A minibinder and its variants against a putative pterin-4-alpha-carbinolamine dehydratase

The starting design, a 67-residue minibinder, sat with its third strand paired to a strand of the target, a putative pterin-4-alpha-carbinolamine dehydratase, and its helix against a target helix. All structures and binding outcomes here were computed, not measured.

Target sequence: MSNLHELKCEACHIDAPKVTDLELEEMLQGISQWRVIERDGIKQLEREFTFKNFKLAWAFSNKIAELAEAEFHHPTITLEWGKVTVCWWSHSAKGLHKNDFICAAKTDRCLE

Starting binder sequence: LYSRIEVKPEDDDYNVAIVRVADEEGDPDYEQVTIRLRKSDYSFAEVERFGKILHQQLVDRFKRENQ

The predicted pose of the binder on its target:
């Protein structure tokens, strides 16, 4: 329960339910450096990661891509010189699902 | 495996290369990676080159994981 990064993402079906506000508050405690944003009415989990140069940012973006394939849950990744922005959200829920929080926690572990 | 790449100006200051991959065309569970670089720092051709490299890297990874 306190170890989101140890969980496996679940298959997400059409019309999957969004997390409730209470669930959101609970799970955010495990990923305190992530923020909830809203784009086009869709809530997303976002974190910016900064790096010394483009090469290091590029390498990190590839680690996130590998995580996405392993979990069959895919983020939006924006790669800039010295910065990677990762956004987790669920297309089938048109918002936030438990899988987004699991993957956000796993993204934090990729820094280790 | 379905993949595509699009390279375009985003606004006055940036060019972007957008790479999308999925198991099938139209799959709502797709992966999208955007390389977003300033026009003052990187030419359109350089952004296009980075996008092509990323595109190939993602394709190669999908093939490795599906074998």
């Amino acid at each position: 329960m306190s170890n989101l990064h140890e969980l496996k993402c679940e298959a997400c079906h059409i019309d999957a339910p969004k997390v409730t506000d209470l669930e959101l508050e609970e799970m955010l405690q495990g990923i305190s450096q992530w923020r909830v944003i809203e784009r086009d009415g869709i809530k997303q989990l976002e974190r910016e990661f900064t790096f010394k140069n483009f090469k290091l940012a590029w390498a990190f973006s590839n680690k996130i891509a590998e995580l996405a394939e392993a979990e069959f849950h895919h983020p939006t990744i924006t790669l800039e010189w010295g910065k990677v922005t990762v956004c987790w959200w669920s297309h089938s829920a048109k918002g936030l699902h438990k899988n987004d929080f699991i993957c956000a926690a796993k993204t934090d572990r990729c820094l280790e | 495996l379905y993949s595509r790449i699009e390279v375009k100006p985003e606004d006055d200051d940036y060019n972007v290369a957008i790479v999308r991959v999925a198991d099938e065309e139209g799959d709502p569970d797709y992966e999208q990676v955007t390389i977003r670089l300033r026009k003052s720092d990187y030419s359109f051709a350089e952004v296009e080159r980075f996008g092509k490299i990323l595109h190939q890297q993602l394709v190669d990874r999908f093939k490795r994981e599906n074998q």

Binder residues Q32, T34 and R36 made backbone hydrogen bonds along the target's I77 to L79, while binder I35, I53, L54 and Q57 gathered around the target's W58. Every mutation below was made in the binder.

The first design carried Y30->I + R36->L + F50->W. Loop residue Y30 had touched target H91, strand residue R36 had formed a salt bridge with target E80, and helix residue F50 had met target F54. Predicted binding was far weaker. The binder could not be placed reliably, so the contacts offered no explanation.

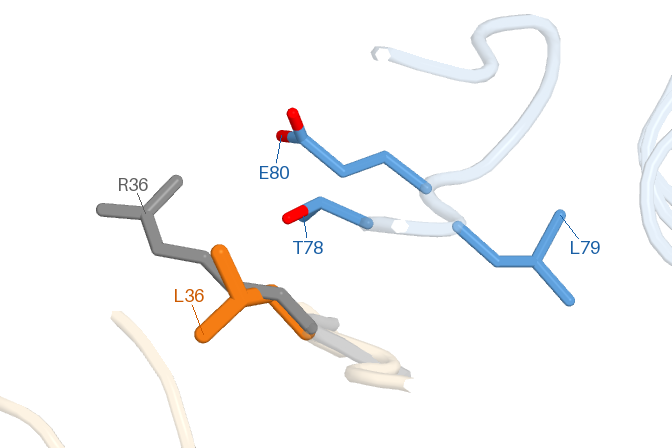
R36->L laid onto the earlier pose beside target T78, L79 and E80, with the old side chain gray, the new one orange and target residues blue. Here and below, any dashes link polar atoms that lie close in one sampled model; the discussion ignores those that don't recur across predictions.

R61->I replaced a helix arginine that lay against target A65, E66 and E69. This design was predicted to bind much more weakly and had no well-defined pose. Removing a positive charge beside these glutamates may have been costly in this background.

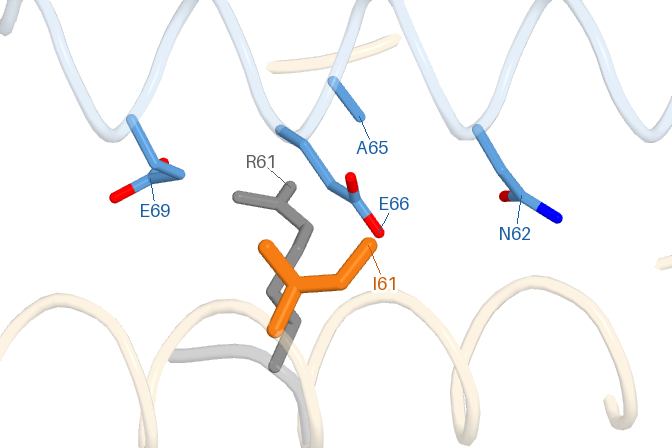
R61->I with target N62, A65, E66 and E69.

E31->L changed a strand glutamate that rested on target A65 and H74, near the negatively charged E69. Predicted binding became far stronger, and this became the working design. Leucine kept the contacts with A65 and H74 and added target P75, probably improving nonpolar packing while removing a repulsion between like charges.

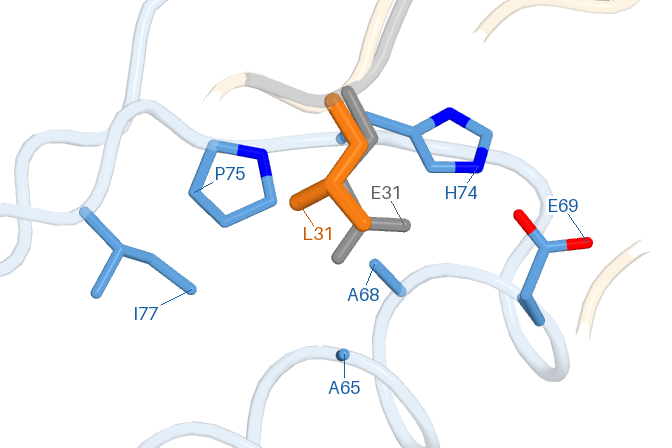
E31->L among target A65, E69, H74 and P75.

L31->K exchanged that leucine, seated on target A65, H74 and P75, for lysine. The variant was predicted to bind far more weakly. The binder shifted, and the lysine lay against target F72, hydrogen bonding to its backbone. The site apparently suited a nonpolar group better than either charge.

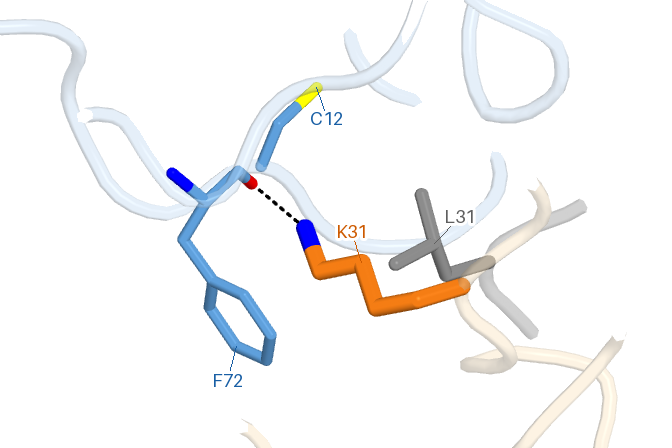
L31->K near target C12 and F72, with the old binder laid onto the new pose.

Next came Q32->Y + I53->V + F62->N. Q32 had paired with the target backbone at P75 and I77, while helix residues I53 and F62 had touched target W58 and E69, respectively. Predicted binding weakened sharply. Tyrosine met target T76 but lost the P75 bond, valine still reached W58, and asparagine only grazed E69. No single mutation could be blamed.

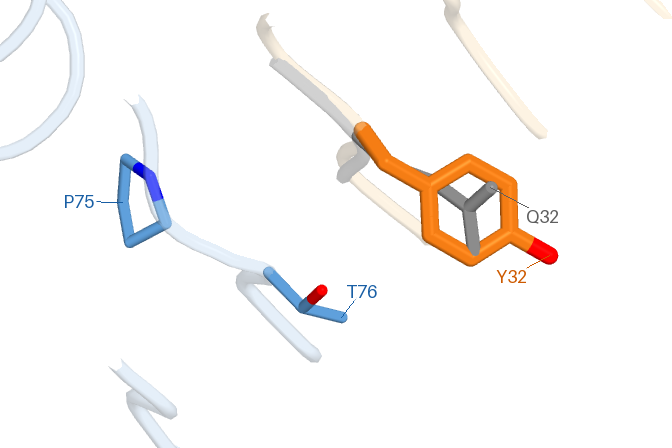
Q32->Y beside target P75 and T76.

L54->S altered a helix leucine that leaned on target W58. Predicted binding was much weaker, and no dependable complex emerged. A small polar serine presumably could not cover the tryptophan ring as leucine had.

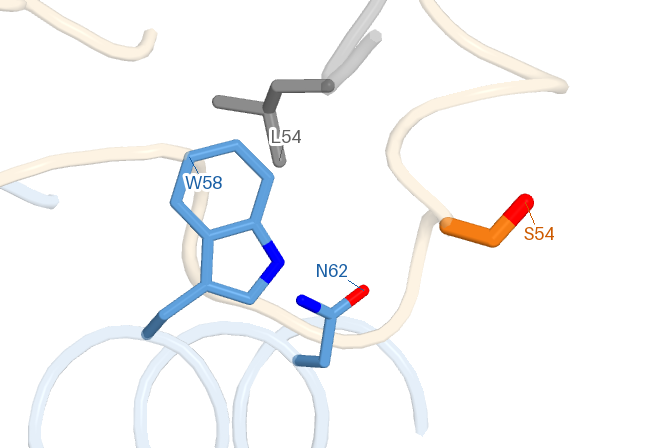
L54->S laid onto the earlier pose, with target W58 and N62.

R36->F replaced the strand arginine that lay across target T78 and paired with the charge of E80. The design was predicted to bind more weakly. Phenylalanine preserved the backbone bond to target L79 and still touched E80, but lost T78 and the salt bridge. A neutral ring was probably a poorer partner for the carboxylate.

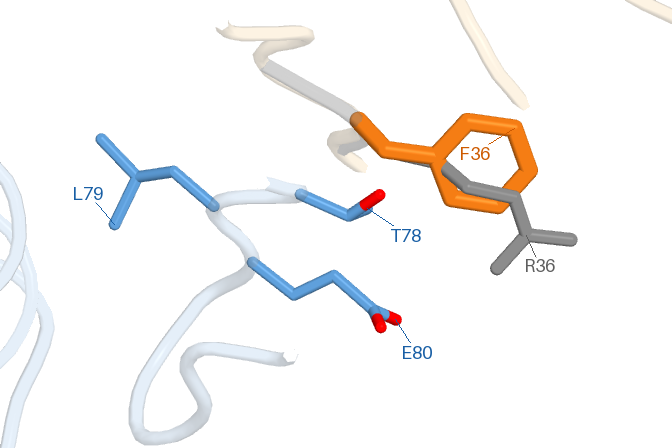
R36->F with target T78, L79 and E80.

Y30->Q + L31->M + I35->A spanned the loop and strand. Y30 now only brushed the target, L31 sat on target A65, H74 and P75, and I35 touched target W58. Far weaker binding was predicted, with no trustworthy placement. Alanine may have left a gap beside W58, though its effect was not isolated.

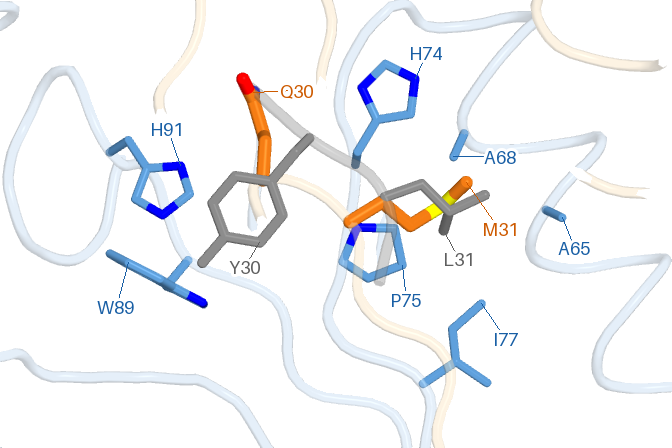
L31->M + Y30->Q near target A65, H74, P75, W89 and H91.

L31->N put an amide in place of the leucine on target A65, H74 and P75. Predicted binding was far weaker. Of those partners, asparagine retained only H74, and binder F62 parted from target E69. This suggested that the position needed nonpolar bulk as well as neutrality.

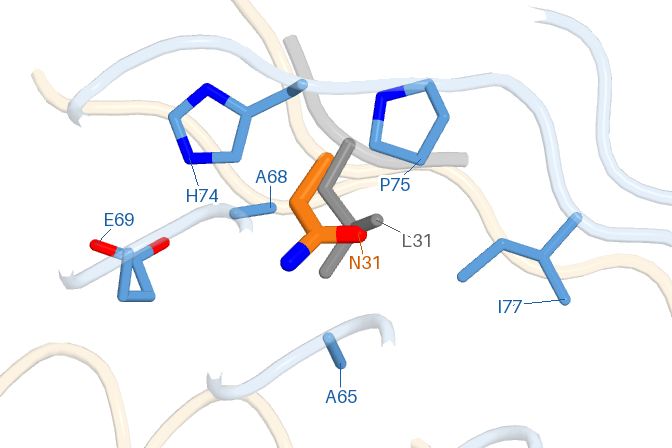
L31->N among target A65, E69, H74 and P75.

In D23->K + R61->I + E65->H, loop residue D23 had lacked a steady partner, R61 had touched target A65, E66 and E69, and helix residue E65 had lain against target E69. Predicted binding was stronger, and these mutations joined L31 in the working design. Lysine reached target F72, isoleucine covered target A65 and E66, and histidine hydrogen bonded to E66 while touching E69 and A70. Binder R64 also gained a salt bridge to target E66. R61->I had weakened predicted binding on its own in the starting design. Perhaps the arginine mattered less once the binder's E31 and E65 were gone, but the individual contributions remained unknown.

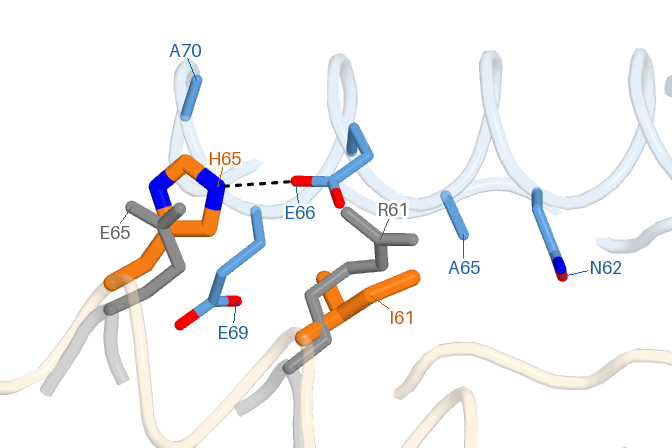
R61->I + E65->H facing target A65, E66, E69 and A70.

K23->L + F50->I + L54->K changed the lysine on target F72, the phenylalanine on target F54 and W58, and the leucine on target W58. Predicted binding stayed about the same, and the mutations were not kept. Binder L23 scarcely met the target, while I50 retained both aromatic partners. Binder K54 still lay on W58 and hydrogen bonded to target S61 and N62, so its long carbon chain may have supplied packing that serine could not.

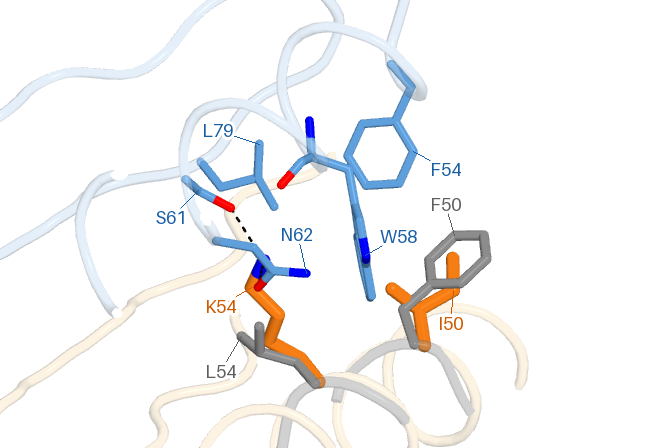
L54->K + F50->I with target F54, W58, S61 and N62.

R64->K swapped the helix arginine that formed a salt bridge with target E66. There was little change in predicted binding, and the working design kept R64. Lysine made the same bridge, suggesting that either positive group served.

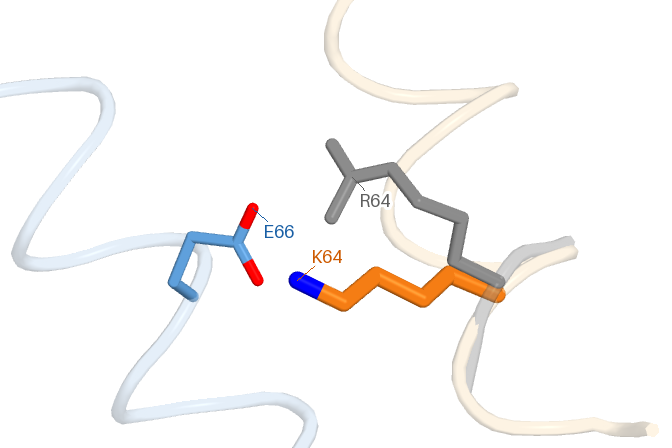
R64->K beside target E66.

Another design combined D29->Q + V33->F + L37->M. Loop residue D29 had hydrogen bonded to the side chain and backbone of target H74. On the strand, V33 had touched target I77, and L37 target F54 and W81. Predicted binding was weaker. Glutamine lost the bond to the H74 backbone, methionine added target E80, and phenylalanine extended to target S61 and A65. Binder L31 lost A65 and P75, possibly crowded by the new ring, although no variant tested that alone.

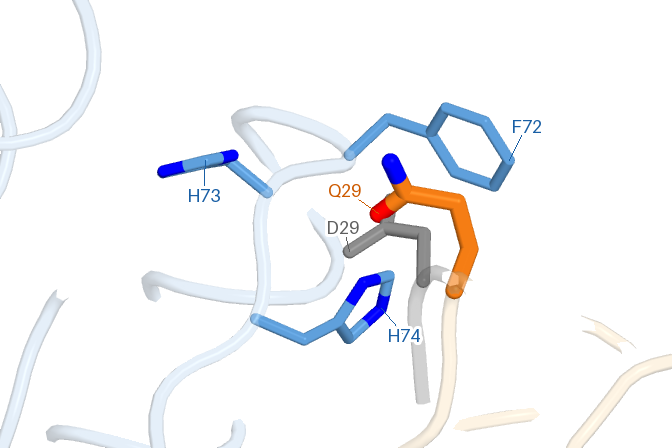
D29->Q with target F72, H73 and H74.

D29->E lengthened the loop aspartate that held target H74. The variant was predicted to bind about as tightly and was not carried forward. Glutamate gave up the bond to that residue's backbone but kept the one to its side chain and touched target F72, which may have compensated.

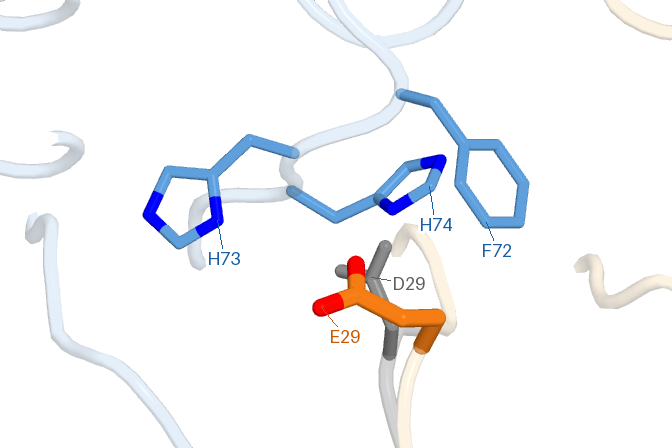
D29->E with target F72, H73 and H74.

R36->K replaced the arginine on target T78 and E80. Predicted binding was essentially unchanged, and arginine stayed. Like phenylalanine, lysine kept the backbone bond to target L79 and touched E80 without a salt bridge, so a nearby positive charge may have been enough.

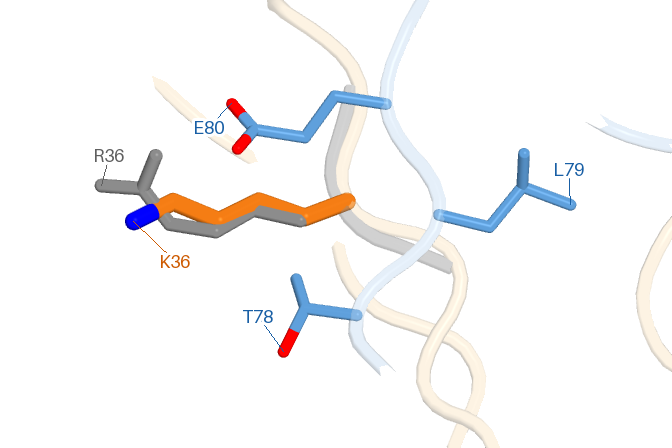
R36->K with target T78, L79 and E80.

L31->V + L54->R + H65->N altered the leucine on target A65, H74 and P75, the leucine on target W58, and the histidine bonded to target E66. This design was predicted to bind much more weakly. Valine reached only H74 and asparagine only target E69, while arginine stayed on W58 and hydrogen bonded to target S61 and N62. Lost contacts at binder positions 31 and 65 were plausible causes, but the effects could not be separated.

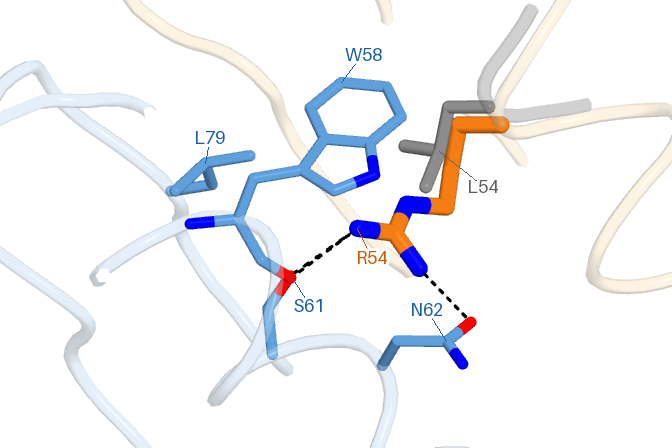
L54->R near target W58, S61, N62 and L79.

The best design overall carried D23->K + E31->L + R61->I + E65->H and was predicted to bind far more tightly than the starting design, with a confidently modelled interface.

Final binder sequence: LYSRIEVKPEDDDYNVAIVRVAKEEGDPDYLQVTIRLRKSDYSFAEVERFGKILHQQLVDIFKRHNQ

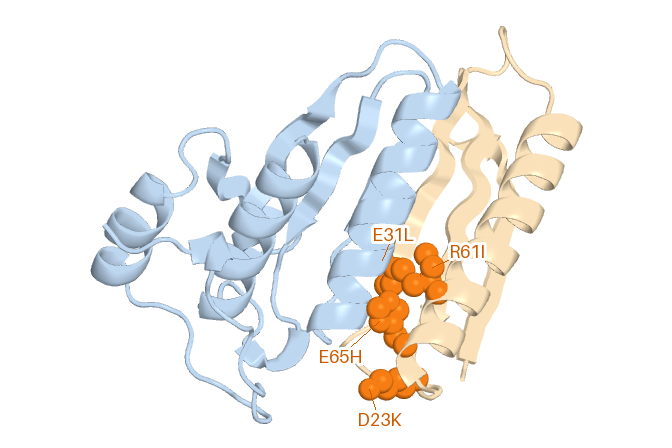
The final complex, with the target pale blue, the binder pale orange and side chains that differ from the start as orange spheres.

Against this target, the predictions favored a binder strand paired through positions 32, 34 and 36 with the target backbone from P75 to L79, and nonpolar packing from positions 35, 37, 50, 53 and 54 around target F54, W58 and W81. The clearest preference was for leucine at binder position 31, against target A65, H74 and P75. Position 54 appeared to need enough carbon chain to cover W58, position 36 suited a positive side chain beside target E80, and position 29 accepted either acidic residue as a partner for target H74. Opposite target E66 and E69, the favored combination was binder I61, F62 and H65 with a positive residue at 64. The predictions argued against charged or polar residues at binder position 31, a small polar one at 54, an aromatic ring at 36, and removal of R61 while the neighboring binder glutamates remained.